The target is a HIT domain-containing protein from Corynebacterium.

Target sequence: MASVFSKIINGELPARFVYRDETCVAFLSIEPLRYGHTLVVPIEEVDKWTDLDPQTWAHLNEVALEIGGAIKTAFNTPRTGYIIAGFDVPHTHIHLFPTEKMEEYDFAKAFDADNTDDAAMDEAAARIRQHLGCNEEGFREED

Starting binder sequence: MDRLFDKIEDATADELEPAIDEFAALVERGEVDSDSKYLLYYFKQAVFRSDDPAFDELKAKYAEKFKKLRELIKAQ

Backbone model:
């Protein structure tokens, strides 16, 4: 069975994309630690990041670096958090989130999946896309 | 749970309603898994983010139900 992230990648389920290329996508978490919490996800469905092809792993991190910079600037926080956990969805994903204190590294304090403000989520995605120069599908815009 | 995702994409209000009821029945019986929070999220998004007036009755009918389902999923 395809993971929920593969369903999102294939267009079967919607998401707030902020980045997309031939190897990976990035979209907002539905359980954000803070608004702007983004998942970087390989298109290839590999459960554990330690099982990824090395070139895919390297590319994910090049993308995470760029998105992490965009998040820090867009939300004006001193840091961007970086977590790989992987116990929920068996599809590798890097958590990137704006952060200013250690207490925010606590998934128990995240917003519930269905209890976010849609306008704030839309604005967060648009803000990140603007800093990356990407359209609503996550593709880089020309010019 | 997984096959319920197939009932969300491009669903009309008439198609969505029985899918939500099937999901609710599973959750109310305690049949919850890691997909349940995503199903709840996507059902709620499909209902509440639609601009189509055909969904207005669903918004009213399921608002409190979705809150109850969230609590049940969290309790599992």
């Amino acid at each position: 069975m395809a993971s929920v992230f593969s369903k999102i990648i294939n267009g079967e389920l919607p998401a707030r994309f902020v980045y997309r290329d031939e190897t990976c996508v990035a979209f907002l978490s539905i359980e954000p630690l803070r608004y702007g919490h983004t998942l970087v996800v390989p298109i290839e469905e590999v459960d554990k990041w330690t099982d990824l092809d090395p070139q895919t792993w390297a590319h994910l991190n090049e993308v995470a670096l760029e998105i992490g910079g965009a998040i820090k600037t867009a939300f004006n926080t001193p840091r961007t958090g970086y977590i790989i956990a992987g116990f929920d969805v068996p599809h590798t994903h890097i958590h990137l989130f704006p952060t200013e204190k250690m207490e925010e590294y606590d998934f128990a304090k995240a917003f519930d999946a269905d209890n976010t403000d849609d306008a704030a989520m839309d604005e967060a995605a648009a803000r990140i896309r603007q800093h990356l120069g990407c359209n609503e599908e996550g593709f880089r815009e020309e010019d | 749970m997984d096959r319920l995702f197939d009932k969300i994409e491009d669903a009309t209000a008439d198609e969505l309603e029985p899918a939500i009821d099937e999901f609710a029945a599973l959750v109310e019986r305690g049949e919850v898994d890691s997909d349940s929070k995503y199903l709840l999220y996507y059902f709620k998004q499909a209902v509440f983010r639609s601009d189509d007036p055909a969904f207005d009755e669903l918004k009213a009918k399921y608002a409190e139900k979705f809150k109850k389902l969230r609590e049940l999923i969290k309790a599992q």

All structures and changes in binding described here are computed predictions, not measurements.

Q: Does binding rise after changing the binder's aspartate 2 to glutamate and tyrosine 42 to asparagine? Asp2 touches target Met1 and forms a salt bridge with target Lys7. Tyr42 rests on target Leu13 and Pro14, hydrogen-bonding to the proline's backbone.

A: No, predicted binding falls sharply, so the starting design remains the baseline. Glu2 keeps the salt bridge, but Asn42 loses Leu13 and the hydrogen bond. Losing the tyrosine is the likelier cause, though the substitutions are not separated here.

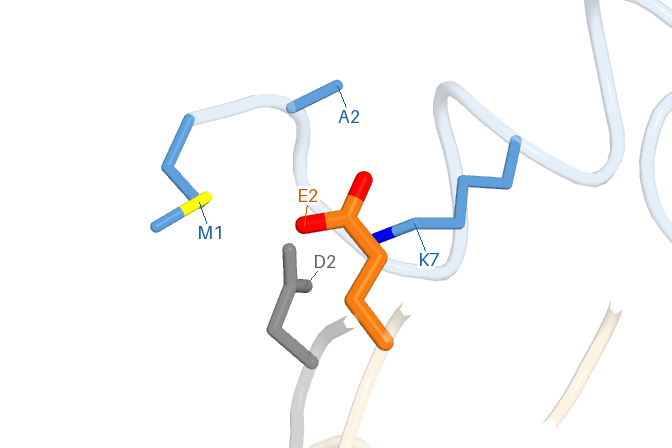
Aspartate 2 (gray) to glutamate (orange), with target Met1 and Lys7 (blue). Only one of the repeated predictions is pictured each time, with dashes for its possible hydrogen bonds; a bond that most other predictions lack is treated as absent in the text.

Q: Would you expect glutamate 9 to histidine and arginine 49 to lysine to loosen the binder's hold? Glu9 grazes target Glu12, while Arg49 lies against target Asp118, near the similarly charged target Arg16.

A: No, the modelled hold tightens, and this variant becomes the baseline. His9 hydrogen-bonds to the backbone of Glu12, and Lys49 forms a salt bridge with Asp118. These gains may outweigh polar contacts lost elsewhere, including binder Asp2's salt bridge.

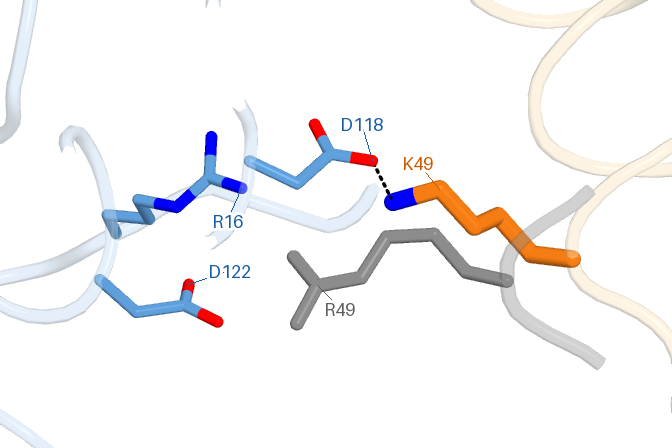
Arginine 49 to lysine, with target Arg16 and Asp118.

Q: Do phenylalanine 5 to aspartate, serine 34 to leucine and lysine 49 to asparagine make a better binder? On the target, Phe5 contacts Val4, Lys7 and Leu13, Ser34 hydrogen-bonds to Asp88's backbone, and Lys49 pairs with Asp118.

A: No, they are predicted to make a far worse one, and the baseline stands. The binder cannot be placed reliably, so its new contacts are unknown. Putting a charge in Phe5's largely hydrophobic site is one plausible cause.

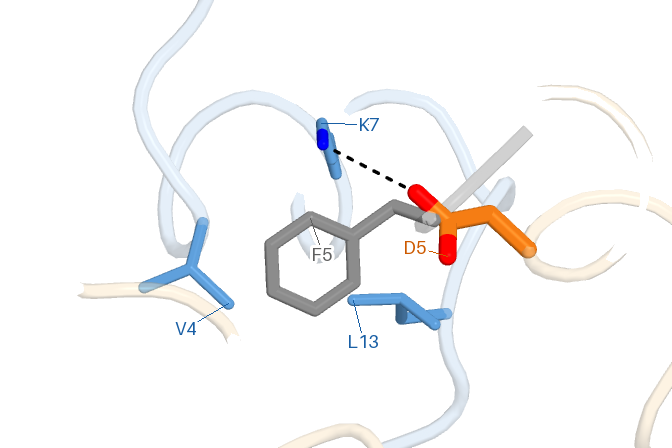
Phenylalanine 5 to aspartate, with target Val4, Lys7 and Leu13.

Q: Is aspartate 2 to serine likely to strengthen binding? Asp2, in the binder's first helix, leans on target Met1.

A: Yes, predicted binding improves, and Ser2 joins the baseline. It only brushes target Met1 and Lys7, so the contacts do not explain the gain.

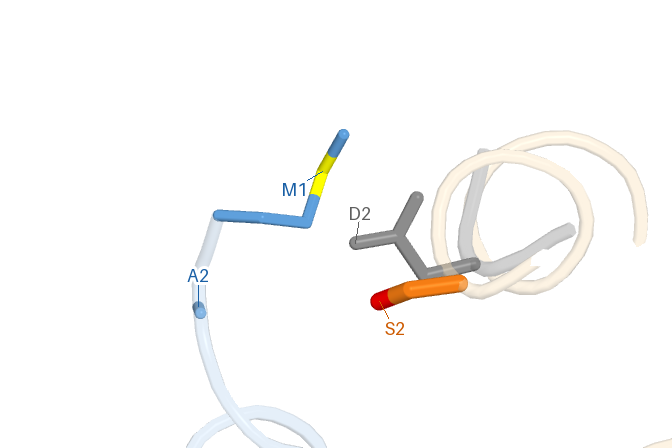
Aspartate 2 to serine, with target Met1 and Ala2.

Q: Is binding worse or better with the binder's lysine 7 changed to arginine? This first-helix lysine has no lasting target contact.

A: Neither; the prediction is about the same, and the baseline stays. Arginine keeps the charge and also makes no lasting contact, which probably explains the tie.

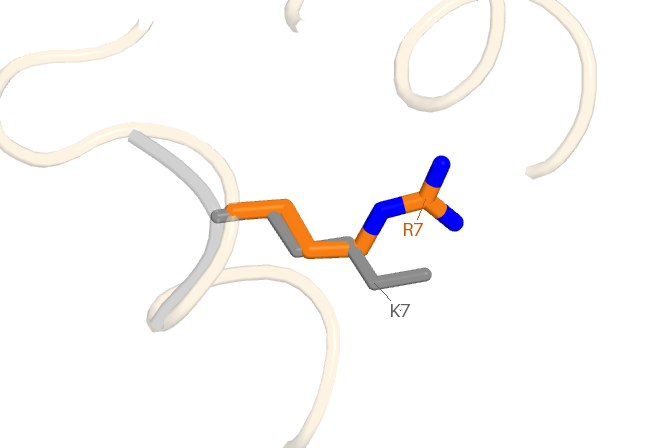
Binder lysine 7 to arginine, with no target residue close enough to draw.

Q: Does binding rise after arginine 3 to glutamate, histidine 9 to methionine and arginine 29 to asparagine? Arg3 grazes target Met1, the loop residue His9 hydrogen-bonds to target Glu12's backbone, and Arg29 is off the interface.

A: Yes, computed binding rises, and all three enter the baseline. Met9 settles against target Leu13 and Pro14, while Glu3 and Asn29 add no contacts. Covering this hydrophobic patch may be worth more than the hydrogen bond, but no single substitution can be credited.

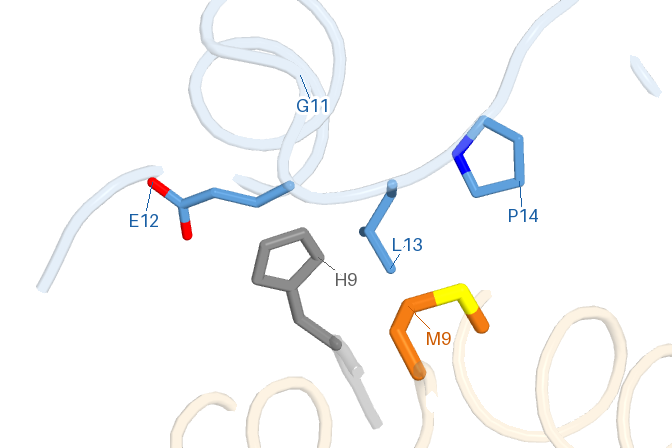
Histidine 9 to methionine, with target Glu12, Leu13 and Pro14.

Q: Would you expect tyrosine 42 to glutamine to loosen the hold? From the third helix, Tyr42 covers target Leu13 and Pro14 and hydrogen-bonds to the latter's backbone.

A: Yes, the predicted hold loosens greatly, so tyrosine stays. Gln42 touches both residues but lacks the hydrogen bond, and binder Met9 loses its contacts with them. The tyrosine probably both anchors this patch and supports neighbouring contacts.

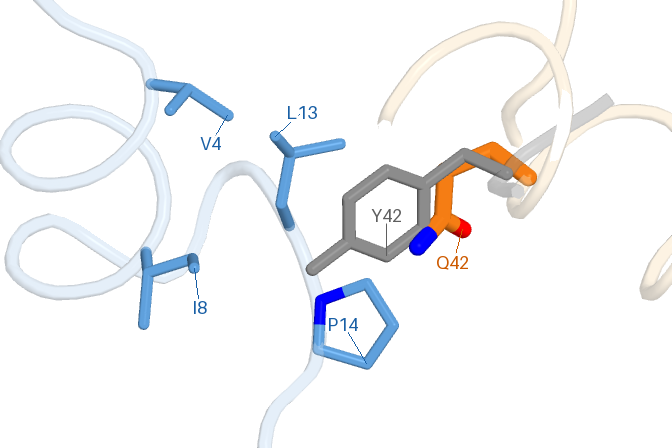
Tyrosine 42 to glutamine, with target Leu13 and Pro14.

Q: Does glutamine 45 to lysine make a better binder? In the baseline, this third-helix glutamine has no consistent target contact.

A: No, it is predicted to be little different and is dropped. Lys45 forms a salt bridge with target Asp118 but sits near target Arg16, so attraction and repulsion may cancel.

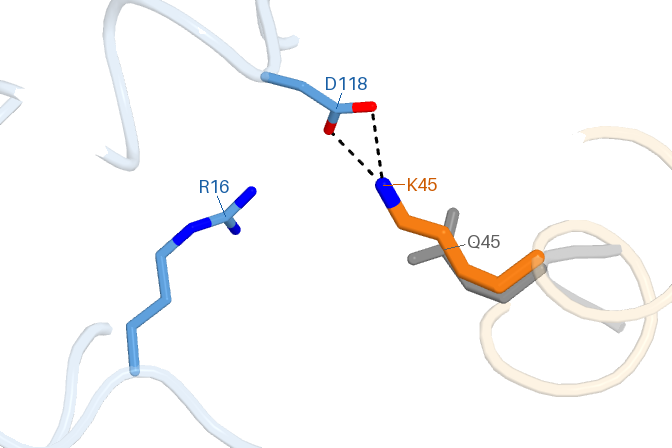
Glutamine 45 to lysine, with target Arg16 and Asp118.

Q: Are aspartate 10 to glycine, proline 18 to alanine and tyrosine 38 to phenylalanine likely to strengthen binding? Only Tyr38 steadily contacts the target, at Val4, Phe5, Ile30 and Val89.

A: No, they are predicted to be roughly neutral, leaving the baseline in place. Phe38 keeps the same hydrophobic partners, suggesting that the ring matters more here than the hydroxyl.

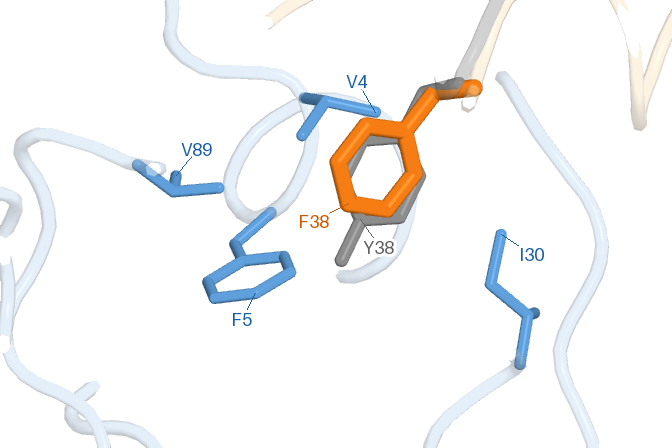
Tyrosine 38 to phenylalanine, with target Val4, Phe5, Ile30 and Val89.

Q: Is binding worse or better with aspartate 51 to lysine? Asp51 lies in a binder loop without a regular target partner.

A: Neither; modelled binding hardly moves, and Asp51 stays. Lys51 finds no partner either, which may be why the charge reversal is tolerated.

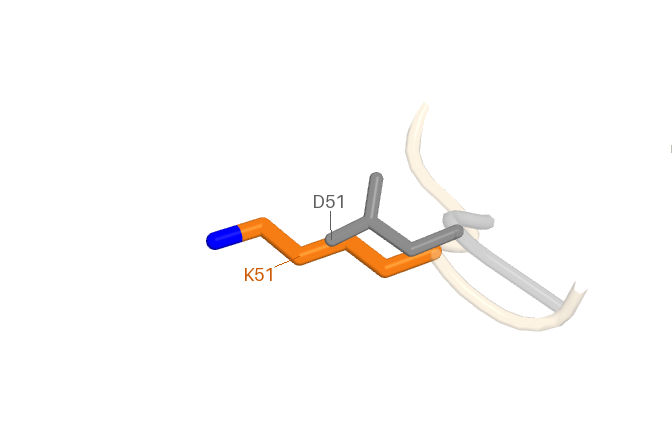
Aspartate 51 to lysine, with no target residue in view.

Q: Does binding rise after methionine 9 to tryptophan, lysine 37 to arginine and lysine 49 to isoleucine? On the target, Met9 covers Leu13 and Pro14, Lys37 bridges Glu31 and Asp88, and Lys49 pairs with Asp118.

A: No, predicted binding falls steeply, and the variant is discarded. Trp9 loses Leu13, Arg37 keeps both salt bridges but no longer lies snugly against Glu31, and Ile49 cannot pair with Asp118's charge. Any of these losses could contribute.

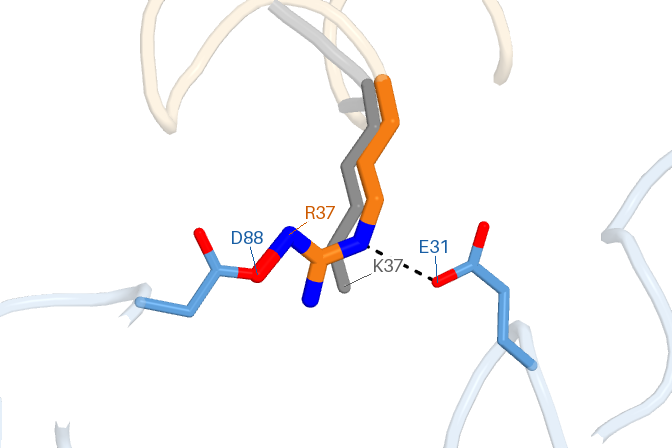
Lysine 37 to arginine, with target Glu31 and Asp88.

Q: Would you expect serine 34 to isoleucine, phenylalanine 66 to tyrosine and lysine 74 to arginine to loosen the hold? Ser34 touches target Asp88, Phe66 has no stable target contact, and Lys74 forms a salt bridge with target Asp112.

A: Yes, the computed hold loosens, so the baseline stands. Ile34 adds target Pro90, Tyr66 reaches target Asp114, and Arg74 keeps the bridge. These contacts leave the decline unexplained.

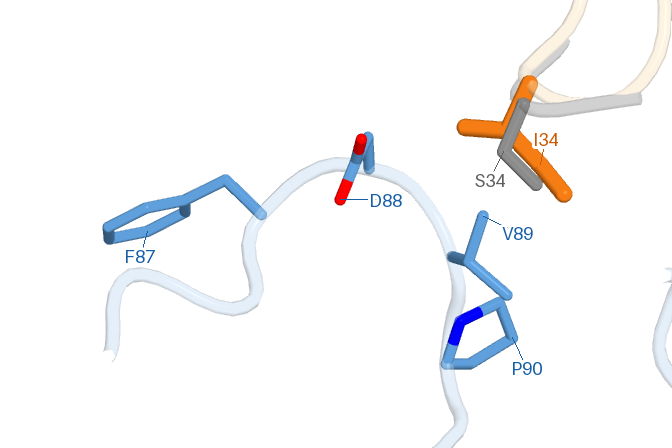
Serine 34 to isoleucine, with target Asp88 and Pro90.

Q: Do lysine 44 to threonine and glutamine 45 to lysine make a better binder? Lys44 forms a salt bridge with target Asp114, while Gln45 has no steady partner.

A: No, predicted binding is much the same, and neither is kept. Thr44 merely skims Asp114, while Lys45 pairs with target Asp118 near Arg16. One bridge may replace the other, or both may matter little.

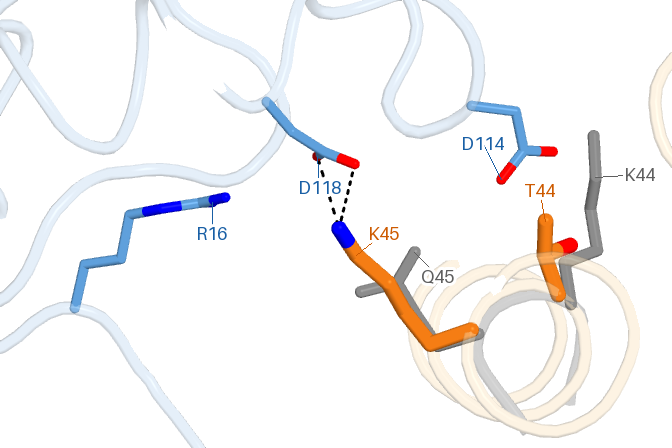
Lysine 44 to threonine and glutamine 45 to lysine, with target Arg16, Asp114 and Asp118.

Q: Are serine 2 to asparagine, phenylalanine 5 to tryptophan and tyrosine 42 to phenylalanine likely to strengthen binding? On the target, Ser2 touches Met1; Phe5 meets Val4, Lys7 and Leu13; and Tyr42 covers Leu13 and Pro14, with a backbone hydrogen bond.

A: No, they are expected to weaken it greatly and are dropped. All three keep their neighbours, but Phe42 lacks the hydrogen bond, and binder Asp6 loses its salt bridge to target Lys7. The missing hydroxyl or tryptophan's bulk could be responsible.

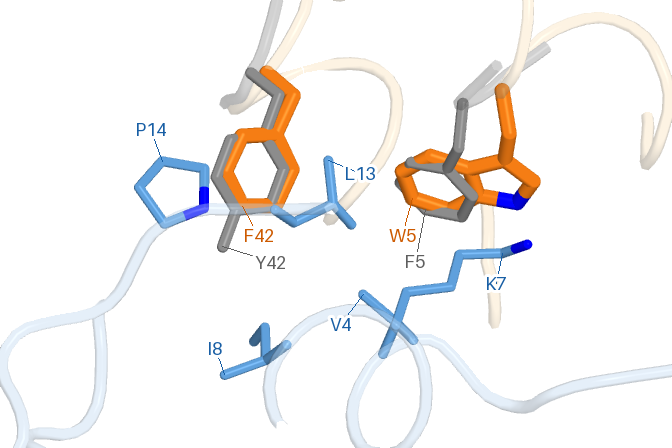
Phenylalanine 5 to tryptophan and tyrosine 42 to phenylalanine, with target Val4, Lys7, Leu13 and Pro14.

Q: Is binding worse or better with lysine 44 to threonine alone? Lys44 pairs with target Asp114.

A: Neither; the prediction is about level, and the baseline stays. Thr44 has no lasting target contact, so the bridge seems dispensable, perhaps because binder Arg70 also pairs with Asp114.

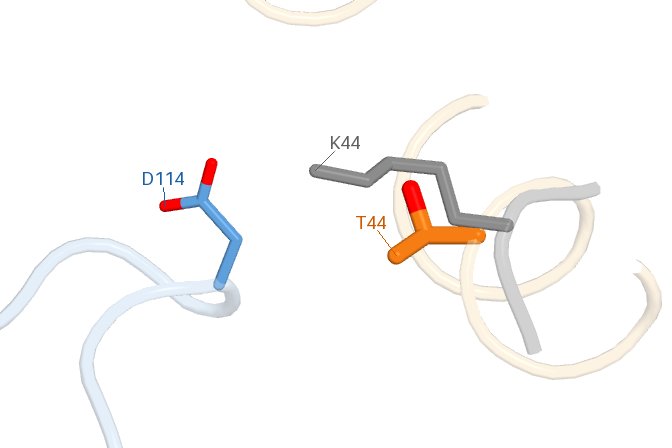
Lysine 44 to threonine, with target Asp114.

Q: Does binding rise after leucine 26 to arginine and glutamine 45 to lysine? Neither original residue consistently touches the target.

A: No, predicted binding stays roughly flat, and neither is adopted. Arg26 remains off the interface, and Lys45 approaches target Arg16, this time without a salt bridge, so apparently nothing useful is added.

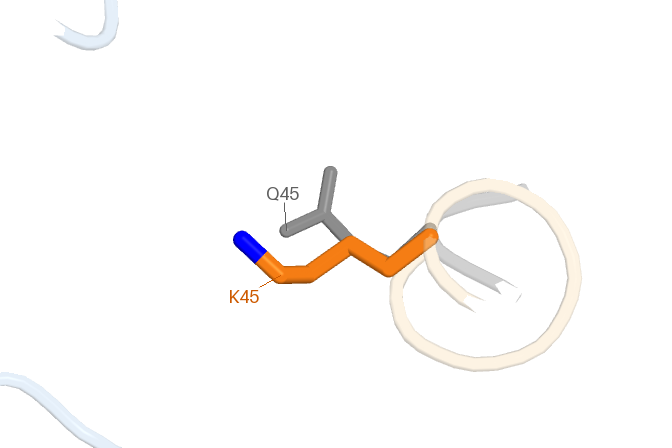
Glutamine 45 to lysine, with no target residue drawn.

Q: Would you expect glutamate 57 to glycine to loosen the hold? Glu57, in the fourth helix, lies outside the interface.

A: No, the modelled hold is essentially unchanged, and the baseline stands. Glycine can destabilize helices, but Gly57 also lacks steady target contact, which may explain the tolerance.

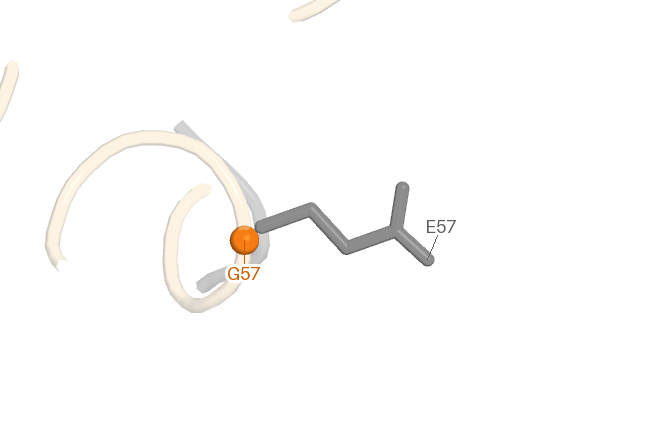
Glutamate 57 to glycine, with no target residue in view.

The best design overall is the sixth variant, predicted to bind far better than the start. It carries the new residues Ser2, Glu3, Met9, Asn29 and Lys49.

Final binder sequence: MSELFDKIMDATADELEPAIDEFAALVENGEVDSDSKYLLYYFKQAVFKSDDPAFDELKAKYAEKFKKLRELIKAQ

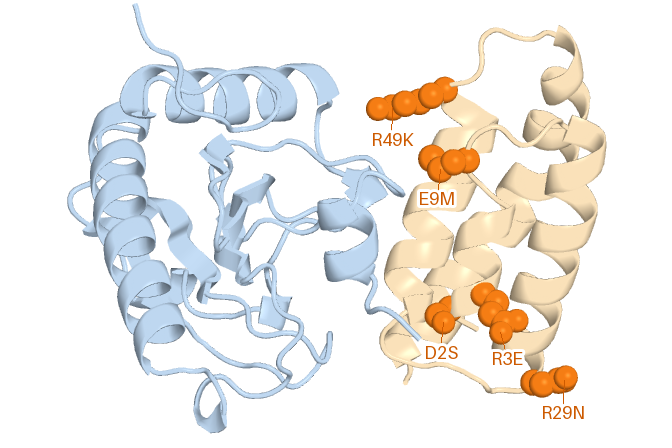
The final complex, with the target pale blue, the binder pale orange and side chains that differ from the start as orange spheres.

Q: What does this target want from a binder?

A: The predictions favor hydrophobic cover for target Leu13 and Pro14. The clearest preference is tyrosine at binder position 42, offering a ring and a hydrogen bond to the backbone, with Met9 and Phe5 sharing the patch. At binder position 38, either tyrosine or phenylalanine appears to suit the hydrophobic surface around target Ile30 and Val89.

The favored design also meets the target's acidic residues with positive side chains: binder Lys37 with target Glu31 and Asp88, Lys49 with Asp118, Arg70 with Asp112 and Asp114, and Lys74 with Asp112. None of these is tested alone, and removing a salt bridge at binder position 44 or adding one at 45 changes little.

The predictions argue against replacing binder Tyr42. Less certainly, because the substitutions come in groups, they disfavor aspartate or tryptophan at binder position 5, tryptophan at 9, branched hydrophobic residues at 34 and uncharged residues at 49.